# Designing an antibody against flagellar protein FlbD

Our target is FlbD, a small bacterial flagellar protein. The site we are looking at is made of strands and their neighbouring loops, and our binder is an antibody Fv.

Here is the target sequence: MIKVKRLNGKEFVVNSDLILYVEETPDTVITLTTGQKIVVAETVDEIIDKVVDFKSKPIMYIRKMEGKEV

And here is the starting design: VH: QVQLVQSGAEVKKPGASVKVSCKASGYTFLSYYMHWVRQAPGQGLEWMGRILPSTGSTKYAPRLQDRVTMTRDTSTSTVYMELSSLRSEDTAVYYCARLVSALDPYRSYWGQGTTVTVSS VL: DVVMTQSPLSLPVTLGQPASISCKSSQSLVDLDGKNYLNWFQQRPGQSPRRLIYEASNRVSGVPDRFSGSGSGTDFTLKISRVEAEDVGVYYCMQSIHSQLTFGQGTRLEIK

Co-folded model of the target and the binder:
Amino acid sequence: MIKVKRLNGKEFVVNSDLILYVEETPDTVITLTTGQKIVVAETVDEIIDKVVDFKSKPIMYIRKMEGKEV
Amino acid sequence: QVQLVQSGAEVKKPGASVKVSCKASGYTFLSYYMHWVRQAPGQGLEWMGRILPSTGSTKYAPRLQDRVTMTRDTSTSTVYMELSSLRSEDTAVYYCARLVSALDPYRSYWGQGTTVTVSS
Amino acid sequence: DVVMTQSPLSLPVTLGQPASISCKSSQSLVDLDGKNYLNWFQQRPGQSPRRLIYEASNRVSGVPDRFSGSGSGTDFTLKISRVEAEDVGVYYCMQSIHSQLTFGQGTRLEIK
Repeated sequence: MIKVKRLNGKEFVVNSDLILYVEETPDTVITLTTGQKIVVAETVDEIIDKVVDFKSKPIMYIRKMEGKEV
Repeated sequence: QVQLVQSGAEVKKPGASVKVSCKASGYTFLSYYMHWVRQAPGQGLEWMGRILPSTGSTKYAPRLQDRVTMTRDTSTSTVYMELSSLRSEDTAVYYCARLVSALDPYRSYWGQGTTVTVSS
Repeated sequence: DVVMTQSPLSLPVTLGQPASISCKSSQSLVDLDGKNYLNWFQQRPGQSPRRLIYEASNRVSGVPDRFSGSGSGTDFTLKISRVEAEDVGVYYCMQSIHSQLTFGQGTRLEIK
């Protein structure tokens, strides 16, 4: 789940597991696995960073628990 | 009707800066990128950059990146383009434009152009 | 950078005759959705540019049907079936496949 913005700045949440591809042509367009297209204010690189940051949260929690075991 | 109204002509000396305004009306200002395109006398169109009014996010042409700044005022639906360290080759007509959009893939809307003359 | 190359750069045409303008890009303008992100603009003398063609071949509403676009990938053509006096001006192709937009050099169409 990542927070993104419409071009007018309104925030909404996208299930990142349902993203098929993201293109800048020239506006950033997220295409979902359903075929639905969503125009967002973020760049492709910003979307990638948000997905990476979201997916790293479980790993950081696991590392925190492993440190307690040490 | 979509209208883009630009500030008036400017005469500048080399090394100065210029700031051109573009007031938008007739559409949802926050929902579309605003682009800047310039055209030197007798020359073609050169894309300078874009700004998203809702966030202020910008992207500039690499050869101008060090000298161009784009800003906006959402309360007046106005975008600004500032070009610093002016040279004679910066003499051009400067256009603001709503060029291409995923939300409206069909038309473009252009300001009337602002002539900037750089002379000693 | 995507380099857009137009030919010819100067195009004198007799009224009522066809005109053809070529635009070539240094990279493919087809993206994952199968669309060609190539645009044609017209700039009449003393005026701001206007968009004629979007997605390589689609006319903007209000553009006369004597204008047509074709091509795919890297090679594109704008045709005017019968040139009229109002068609005088400079024609630009522009790629929109990337956020850094680039124009061709322009083709000056004149009546001879």

One stretch of the site runs from Tyr21 to Asp27 and is rich in acidic residues. The rest includes Leu7, Asn8, Val29, Lys37, Val39 and Ala41. Binder residues carry the prefix H: for the heavy chain or L: for the light chain, and target residues have no prefix. Numbering is sequential along each chain. Every structure and binding effect you will meet is computed, and none has been measured.

1. We begin with L:L32G, and with this mutation the binder is predicted to hold the target less strongly. In CDR-L1, L:Leu32 rests against Tyr21 and Glu23 while its backbone hydrogen-bonds to Glu23. Glycine keeps that bond but has no side chain to cover those residues, which probably explains the loss. We stay with the starting design.

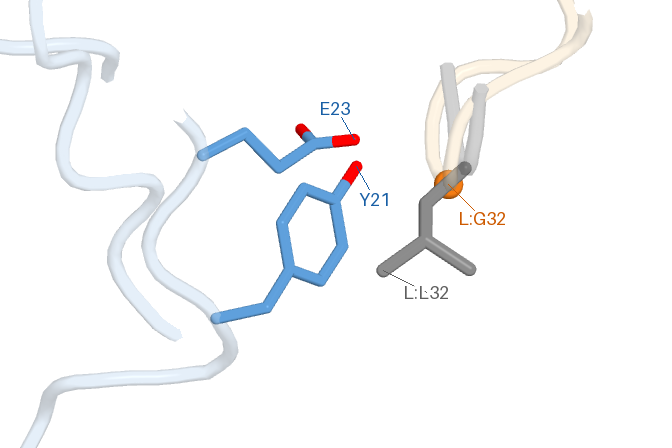
L:L32G beside Tyr21 and Glu23, with the old side chain in gray, the new residue in orange and the target residues in blue. Only one of the repeated predictions is pictured each time, with dashes for its possible hydrogen bonds; some don't hold up in repeat predictions, and the text doesn't count them.

2. The L:Y37R candidate, set against the starting design, is predicted to be a stronger binder. The tyrosine, also in CDR-L1, lies against Thr25. Arginine preserves that contact and adds a hydrogen bond to the Thr25 backbone. A long, flexible donor is well suited to reaching a backbone carbonyl, and that is the likely gain. We carry L:Arg37 forward.

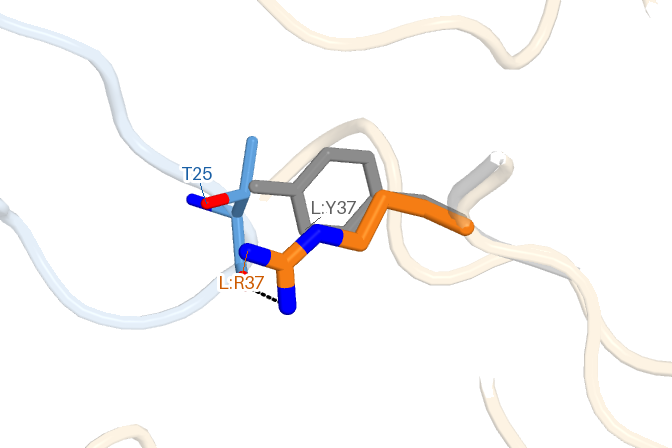
L:Y37R next to target residue Thr25.

3. In silico, H:S54H/H:A102L/L:D33E/L:L101W should lower affinity sharply. Before the change, H:Ser54 hydrogen-bonds to the Leu7 backbone, H:Ala102 sits against Asp27 and Val39, L:Asp33 engages Tyr21 and Lys37, and L:Leu101 meets Pro26. Every replacement is larger, so crowding is plausible, but the candidate cannot be placed reliably on the target and we have no new contacts to inspect.

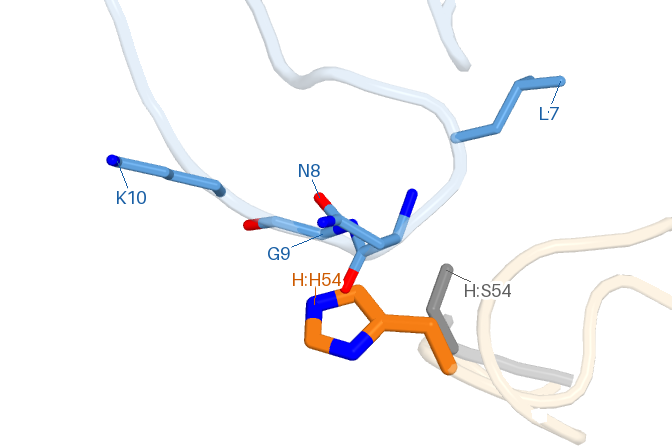
H:S54H laid onto the earlier design's pose, near Leu7, Asn8, Gly9 and Lys10.

4. If we make H:T55I/H:A102Q, the antibody is expected to bind more strongly. In CDR-H3, glutamine keeps alanine's backbone hydrogen bond to Asp27 and its packing with Asp27 and Val39. It also reaches Val29 and hydrogen-bonds to both the side chain and backbone of Thr25, although L:Arg37 gives up its own bond there. H:Ile55, in CDR-H2, only grazes Lys5, Gly9 and Ala41. The contacts change most at the glutamine, but we cannot divide the credit. Both mutations join the best design so far.

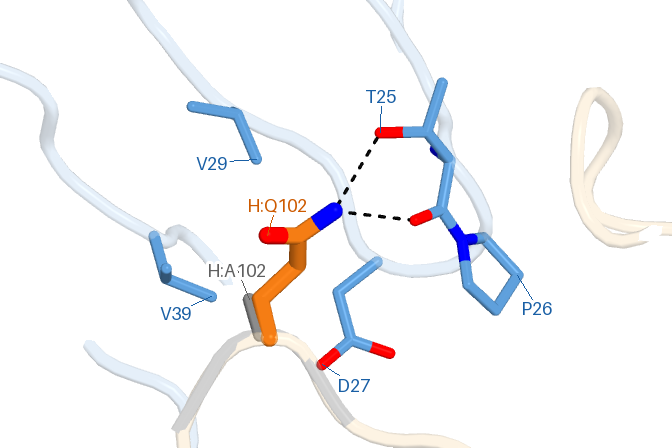
H:A102Q among Thr25, Pro26, Asp27, Val29 and Val39.

5. The H:L30R/H:L52K/H:S101F/L:L101F candidate is modelled as a far weaker binder than the best design so far. H:Leu30 normally leans on Asn8, and H:Leu52 on Leu7 and Ala41. Putting a charge against that nonpolar pair could be costly, as could adding aromatic rings near Pro26 and Asp27. Without a trustworthy structure, these remain guesses.

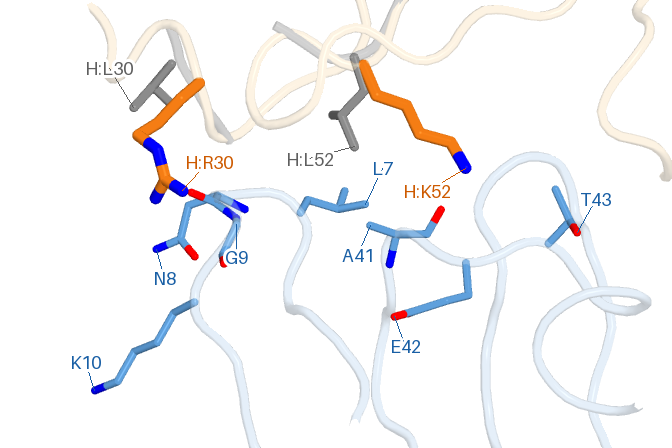
H:L52K/H:L30R overlaid on the earlier pose, with Leu7, Asn8 and Ala41 among the target residues.

6. By computation, L:L32W alone should greatly reduce affinity. At this stage L:Leu32 lies against Tyr21 and Glu23 and hydrogen-bonds to both through its backbone. Tryptophan yields no dependable binding arrangement. Since the loop runs so close to the target strand, we can reasonably suspect that there is too little room for an indole ring. Leucine stays.

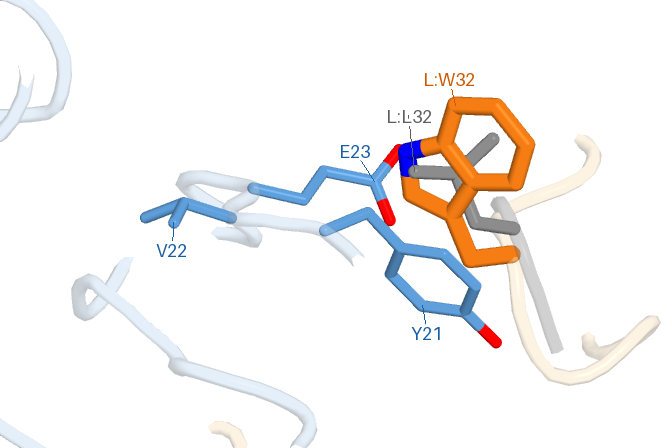
L:L32W placed on the earlier pose beside Tyr21, Val22 and Glu23.

7. With H:S31D/H:Y33F, the antibody is predicted to bind about as strongly as before. Both positions are in CDR-H1. Aspartate, like the serine it replaces, only brushes Leu7 and Asn8. Phenylalanine meets Asp27 just as tyrosine does, suggesting that the hydroxyl contributes little. The best design so far is unchanged.

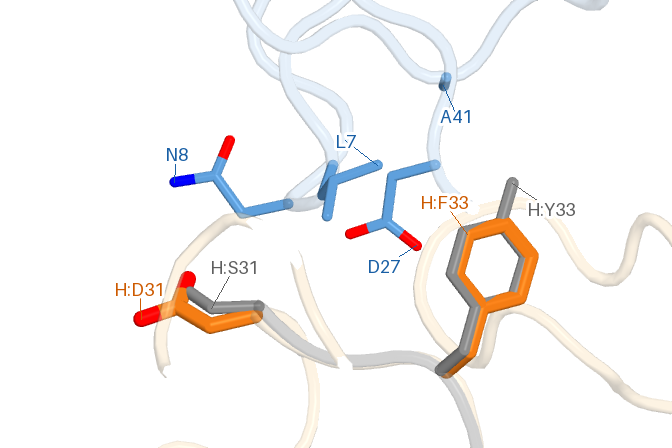
H:S31D/H:Y33F with Leu7, Asn8, Asp27 and Ala41.

8. Set against the best design so far, H:S31N/H:Y33F/H:S57A/H:Q102G is a much weaker binder in the prediction, and its position on the target is uncertain. H:Ser31 and H:Ser57 have little or no contact to lose. Glycine, however, removes the H:Gln102 side chain that bonds to Thr25, and it may loosen CDR-H3. That is a plausible cause, though it is not tested alone.

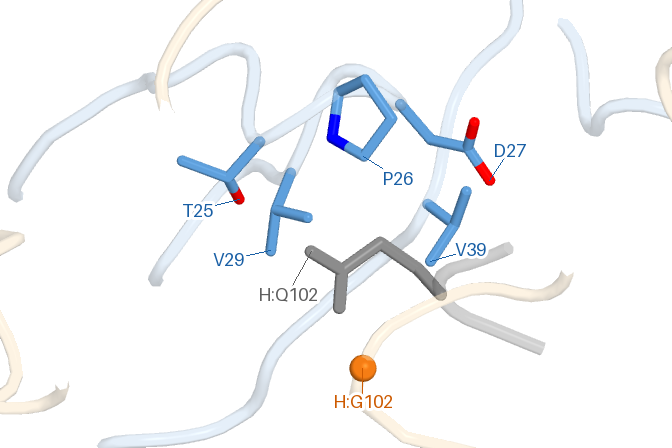
H:Q102G superimposed on the earlier pose, near Thr25, Asp27, Val29 and Val39.

9. In silico, H:Y33F/L:L32G should leave affinity about where it is. The phenylalanine ring still meets Asp27. Glycine again gives up leucine's packing, so why is there no net penalty this time? Its backbone now bonds to Tyr21 as well as Glu23, which may make the side chain more dispensable, although H:Phe33 could also be compensating. This candidate is not adopted.

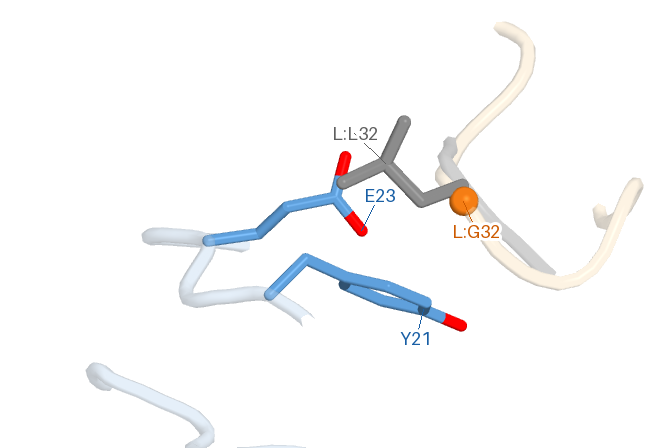
L:L32G alongside target residues Tyr21 and Glu23.

10. If we introduce H:S31R/H:Q102K/L:S96Y/L:I97H, the antibody is expected to bind far less strongly. Lysine can donate hydrogen bonds but cannot accept them as the H:Gln102 amide can, so it may suit Thr25 poorly. In CDR-L3, rings replace residues that only skim the stretch from Glu23 to Pro26. No reliable complex emerges to tell us which change matters.

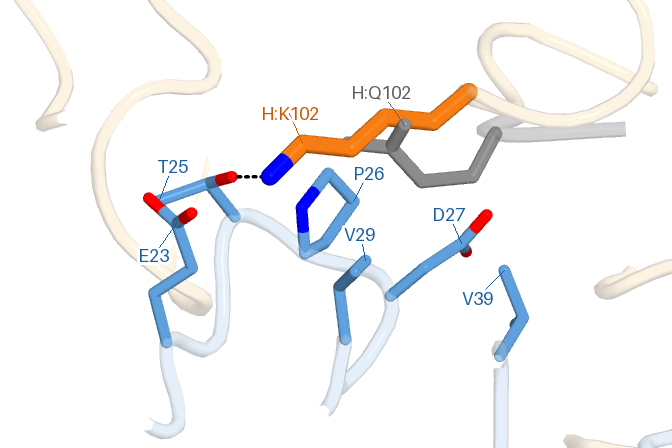
H:Q102K with Glu23, Thr25, Pro26, Asp27, Val29 and Val39.

11. The H:Y33F/H:Q102N/H:Y106E/L:L32G candidate is computed to be a stronger binder than the best design so far. The shorter H:Asn102 loses touch with Val39, but it keeps glutamine's hydrogen bonds and adds one to the Asp27 backbone. H:Phe33 still lies on Asp27, and L:Gly32 retains the backbone bonds to Tyr21 and Glu23. That pair is neutral in candidate 9, which points us toward the CDR-H3 mutations. Asparagine's extra bond is an attractive explanation, yet H:Glu106 could act indirectly, even though neither it nor the tyrosine makes a lasting contact. We carry all four forward.

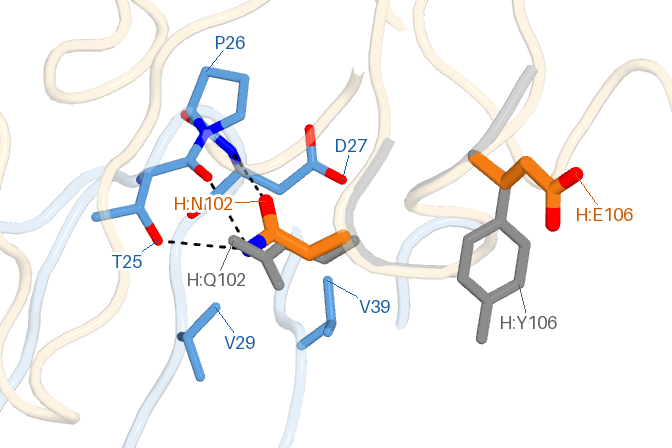
H:Q102N/H:Y106E shown with Thr25, Pro26, Asp27, Val29 and Val39.

12. By calculation, H:S101Y/H:L103V/L:D31R/L:S96P should cut affinity severely. L:Arg31 turns an unfavorable pairing of acids into a salt bridge with Glu23, H:Tyr101 reaches Pro26, and H:Lys59 pairs with Glu24. But H:Val103 loses leucine's close fit with Leu7 and Val39, and L:Pro96 meets Thr25 instead of Pro26. H:Arg50 and H:Val100 let go of Pro26, H:Leu30 leaves Asn8, and L:Arg37 comes near the like-charged Lys37. The new salt bridges apparently cannot pay for so much disruption.

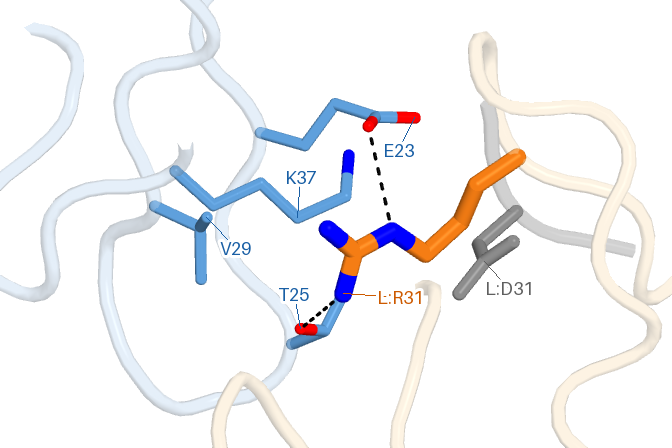
L:D31R with Glu23, Thr25, Val29 and Lys37.

13. Given H:L52F/H:S54Q/H:V100I/L:D31Y, the antibody is predicted to bind much less strongly. In CDR-H2, H:Leu52 and H:Ser54 fit against the loop bearing Leu7 and Asn8, while H:Val100 touches Pro26 and L:Asp31 lies near Glu23. All four grow larger and may no longer fit, but the modelled complex is too uncertain to show it.

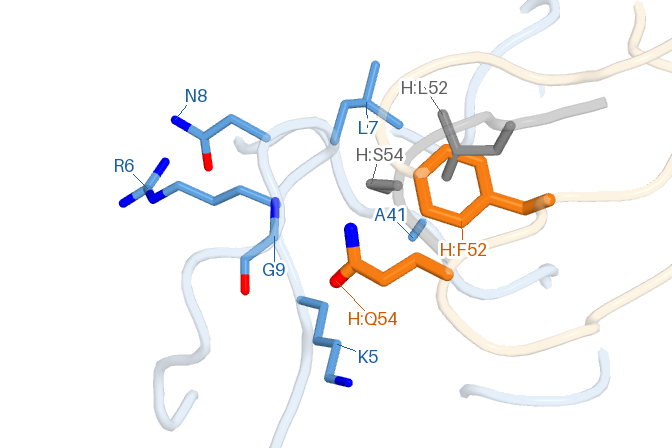
H:L52F/H:S54Q with target residues Lys5 through Gly9, and Ala41.

14. The H:L30I/H:R50Y/H:N102V/L:G32N candidate is a far weaker predicted binder than the best design so far. Valine cannot make the side-chain hydrogen bonds of H:Asn102, and tyrosine is unlikely to reproduce the bond from H:Arg50 to the Pro26 backbone. The other mutations alter residues facing Asn8, Tyr21 and Glu23. Lost polar anchors are a sensible guess, but we have no credible pose to check.

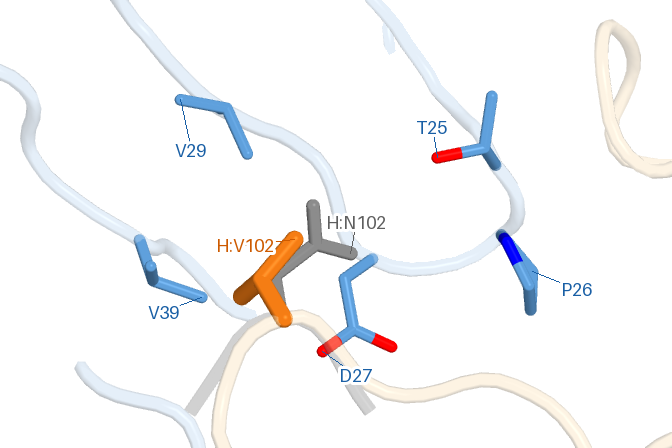
H:N102V near Thr25, Pro26, Asp27, Val29 and Val39.

15. In silico, H:I55V/H:V100A/H:N102Y/L:V60A should lower affinity. H:Tyr102 spreads across Asp27, Val29, Lys37 and Val39 and keeps its backbone bond, but asparagine's side-chain hydrogen bonds disappear, and H:Leu103 parts from Leu7. H:Ala100 still reaches Pro26, H:Val55 stays marginal, and L:Ala60 makes no consistent contact. Broader packing seems a poor trade for those bonds, though the other mutations may contribute.

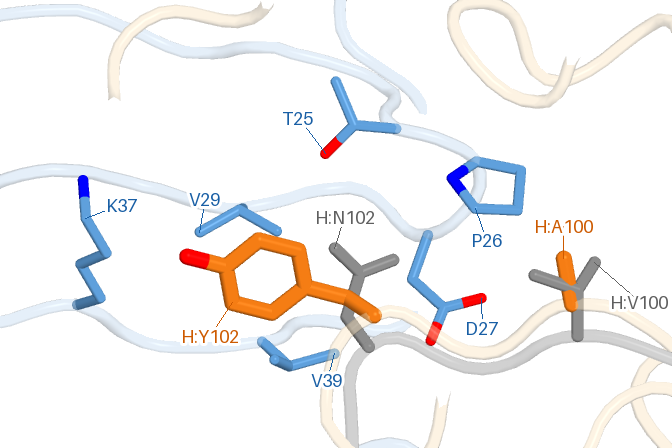
H:V100A/H:N102Y with Thr25, Pro26, Asp27, Val29, Lys37 and Val39.

16. If we make H:L99F/H:N102E, binding is expected to weaken. Glutamate still bonds to the Thr25 side chain and gains Val39, but it loses the bonds to the Thr25 and Asp27 backbones. A carboxylate cannot donate to a carbonyl, and its charge may be unwelcome near Asp27. Elsewhere, H:Arg50 regains a salt bridge with Glu24 and L:Arg37 its bond to Thr25, while L:Ser96 leaves Pro26. H:Phe99, like leucine, has no stable target contact, so any effect is probably indirect.

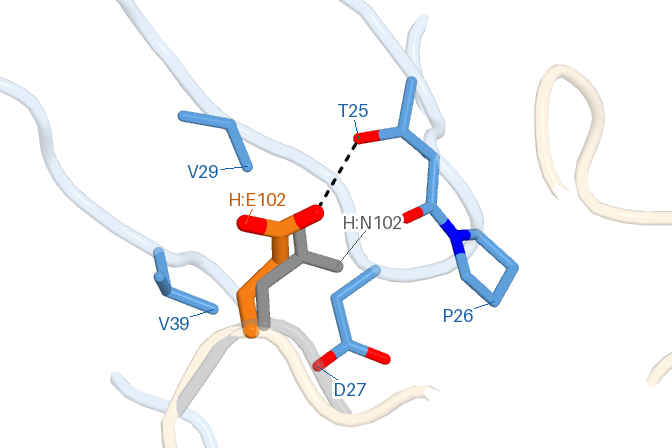
H:N102E beside Thr25, Pro26, Asp27, Val29 and Val39.

17. Compared with the best design so far, H:I55H/H:N102Q/L:D31K/L:S99R is modelled as a much weaker binder. L:Arg99 replaces serine's hydrogen bond to Glu24 with a salt bridge, and L:Lys31 lies along Glu23 and Thr25. Meanwhile the heavy chain slips: H:Arg50 loses Pro26, H:Leu52 loses Ala41, H:Leu103 loses Leu7, and H:His55 has no lasting contact. Notice that H:Gln102 lacks the Thr25 bonds it makes in candidate 4, which suggests that the accompanying mutations shift the fit.

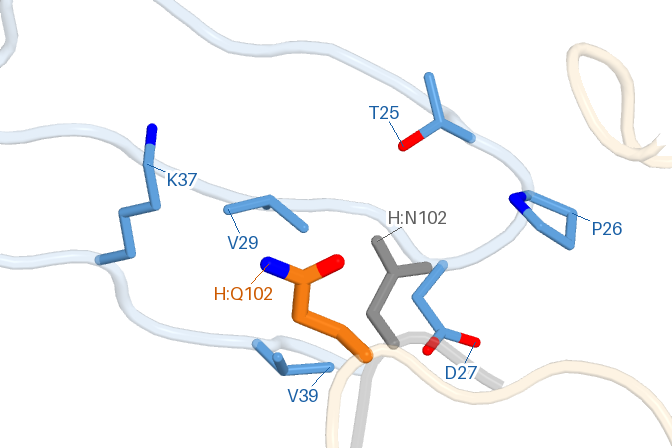
H:N102Q with Thr25, Pro26, Asp27, Val29, Lys37 and Val39.

18. By computation, H:L30Q should make little difference to affinity. Leucine in this CDR-H1 position rests on Asn8, whereas glutamine makes only glancing contact with Leu7 and Asn8. That packing therefore seems to be worth little. With no gain, we keep leucine.

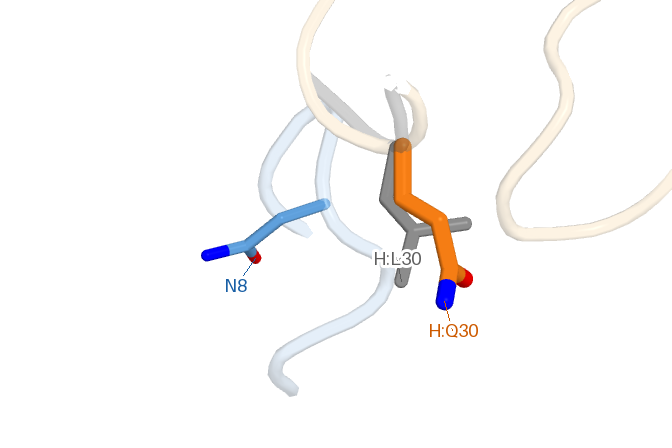
H:L30Q next to target residue Asn8.

The best design overall is candidate 11, which differs from the start by H:Y33F/H:T55I/H:A102N/H:Y106E/L:L32G/L:Y37R. It is predicted to bind far more strongly than the starting design, and its interface is modelled with confidence.

Here is its sequence: VH: QVQLVQSGAEVKKPGASVKVSCKASGYTFLSYFMHWVRQAPGQGLEWMGRILPSIGSTKYAPRLQDRVTMTRDTSTSTVYMELSSLRSEDTAVYYCARLVSNLDPERSYWGQGTTVTVSS VL: DVVMTQSPLSLPVTLGQPASISCKSSQSLVDGDGKNRLNWFQQRPGQSPRRLIYEASNRVSGVPDRFSGSGSGTDFTLKISRVEAEDVGVYYCMQSIHSQLTFGQGTRLEIK

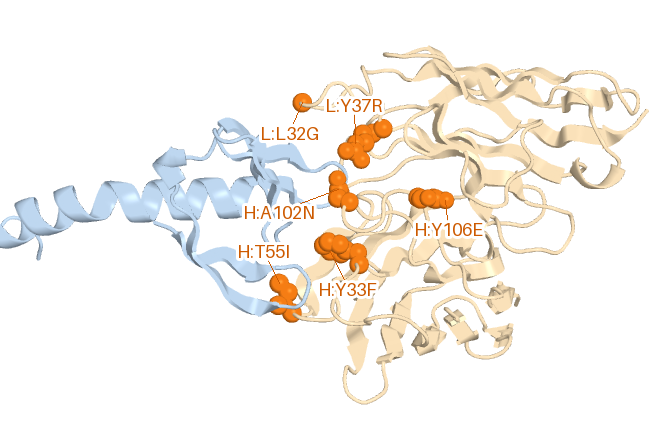
The whole final complex, with the target in pale blue, the binder in pale orange and the side chains that differ from the start as orange spheres.

So what does FlbD want from a binder? The predictions favor hydrogen bonds to the loop from Thr25 to Asp27, especially to its backbone. An amide side chain in CDR-H3 suits that loop, with H:Asn102 in the best design, and H:Arg50 supplies a donor for Pro26. L:Arg37, beside Thr25, is the only improvement shown in isolation, although its hydrogen bond comes and goes.

Around that centre, the favored design uses moderately sized nonpolar side chains: H:Val100 and L:Leu101 on Pro26, and H:Leu52 and H:Leu103 on the patch formed by Leu7, Val39 and Ala41. An aromatic ring, H:Phe33, meets Asp27. Small polar residues complete the interface, with H:Ser54 at the Leu7 backbone, L:Ser99 at Glu24, and L:Asp33 at Tyr21 and Lys37. L:Gly32 appears sufficient once its backbone engages both Tyr21 and Glu23.

The predictions argue against tryptophan at that CDR-L1 position, against combinations that remove the H:Asn102 amide, and against enlarging several interface residues at once. They also give little support to simply meeting this acidic site with positive charges, because the candidates that create salt bridges this way lose established contacts and are predicted to bind much more weakly.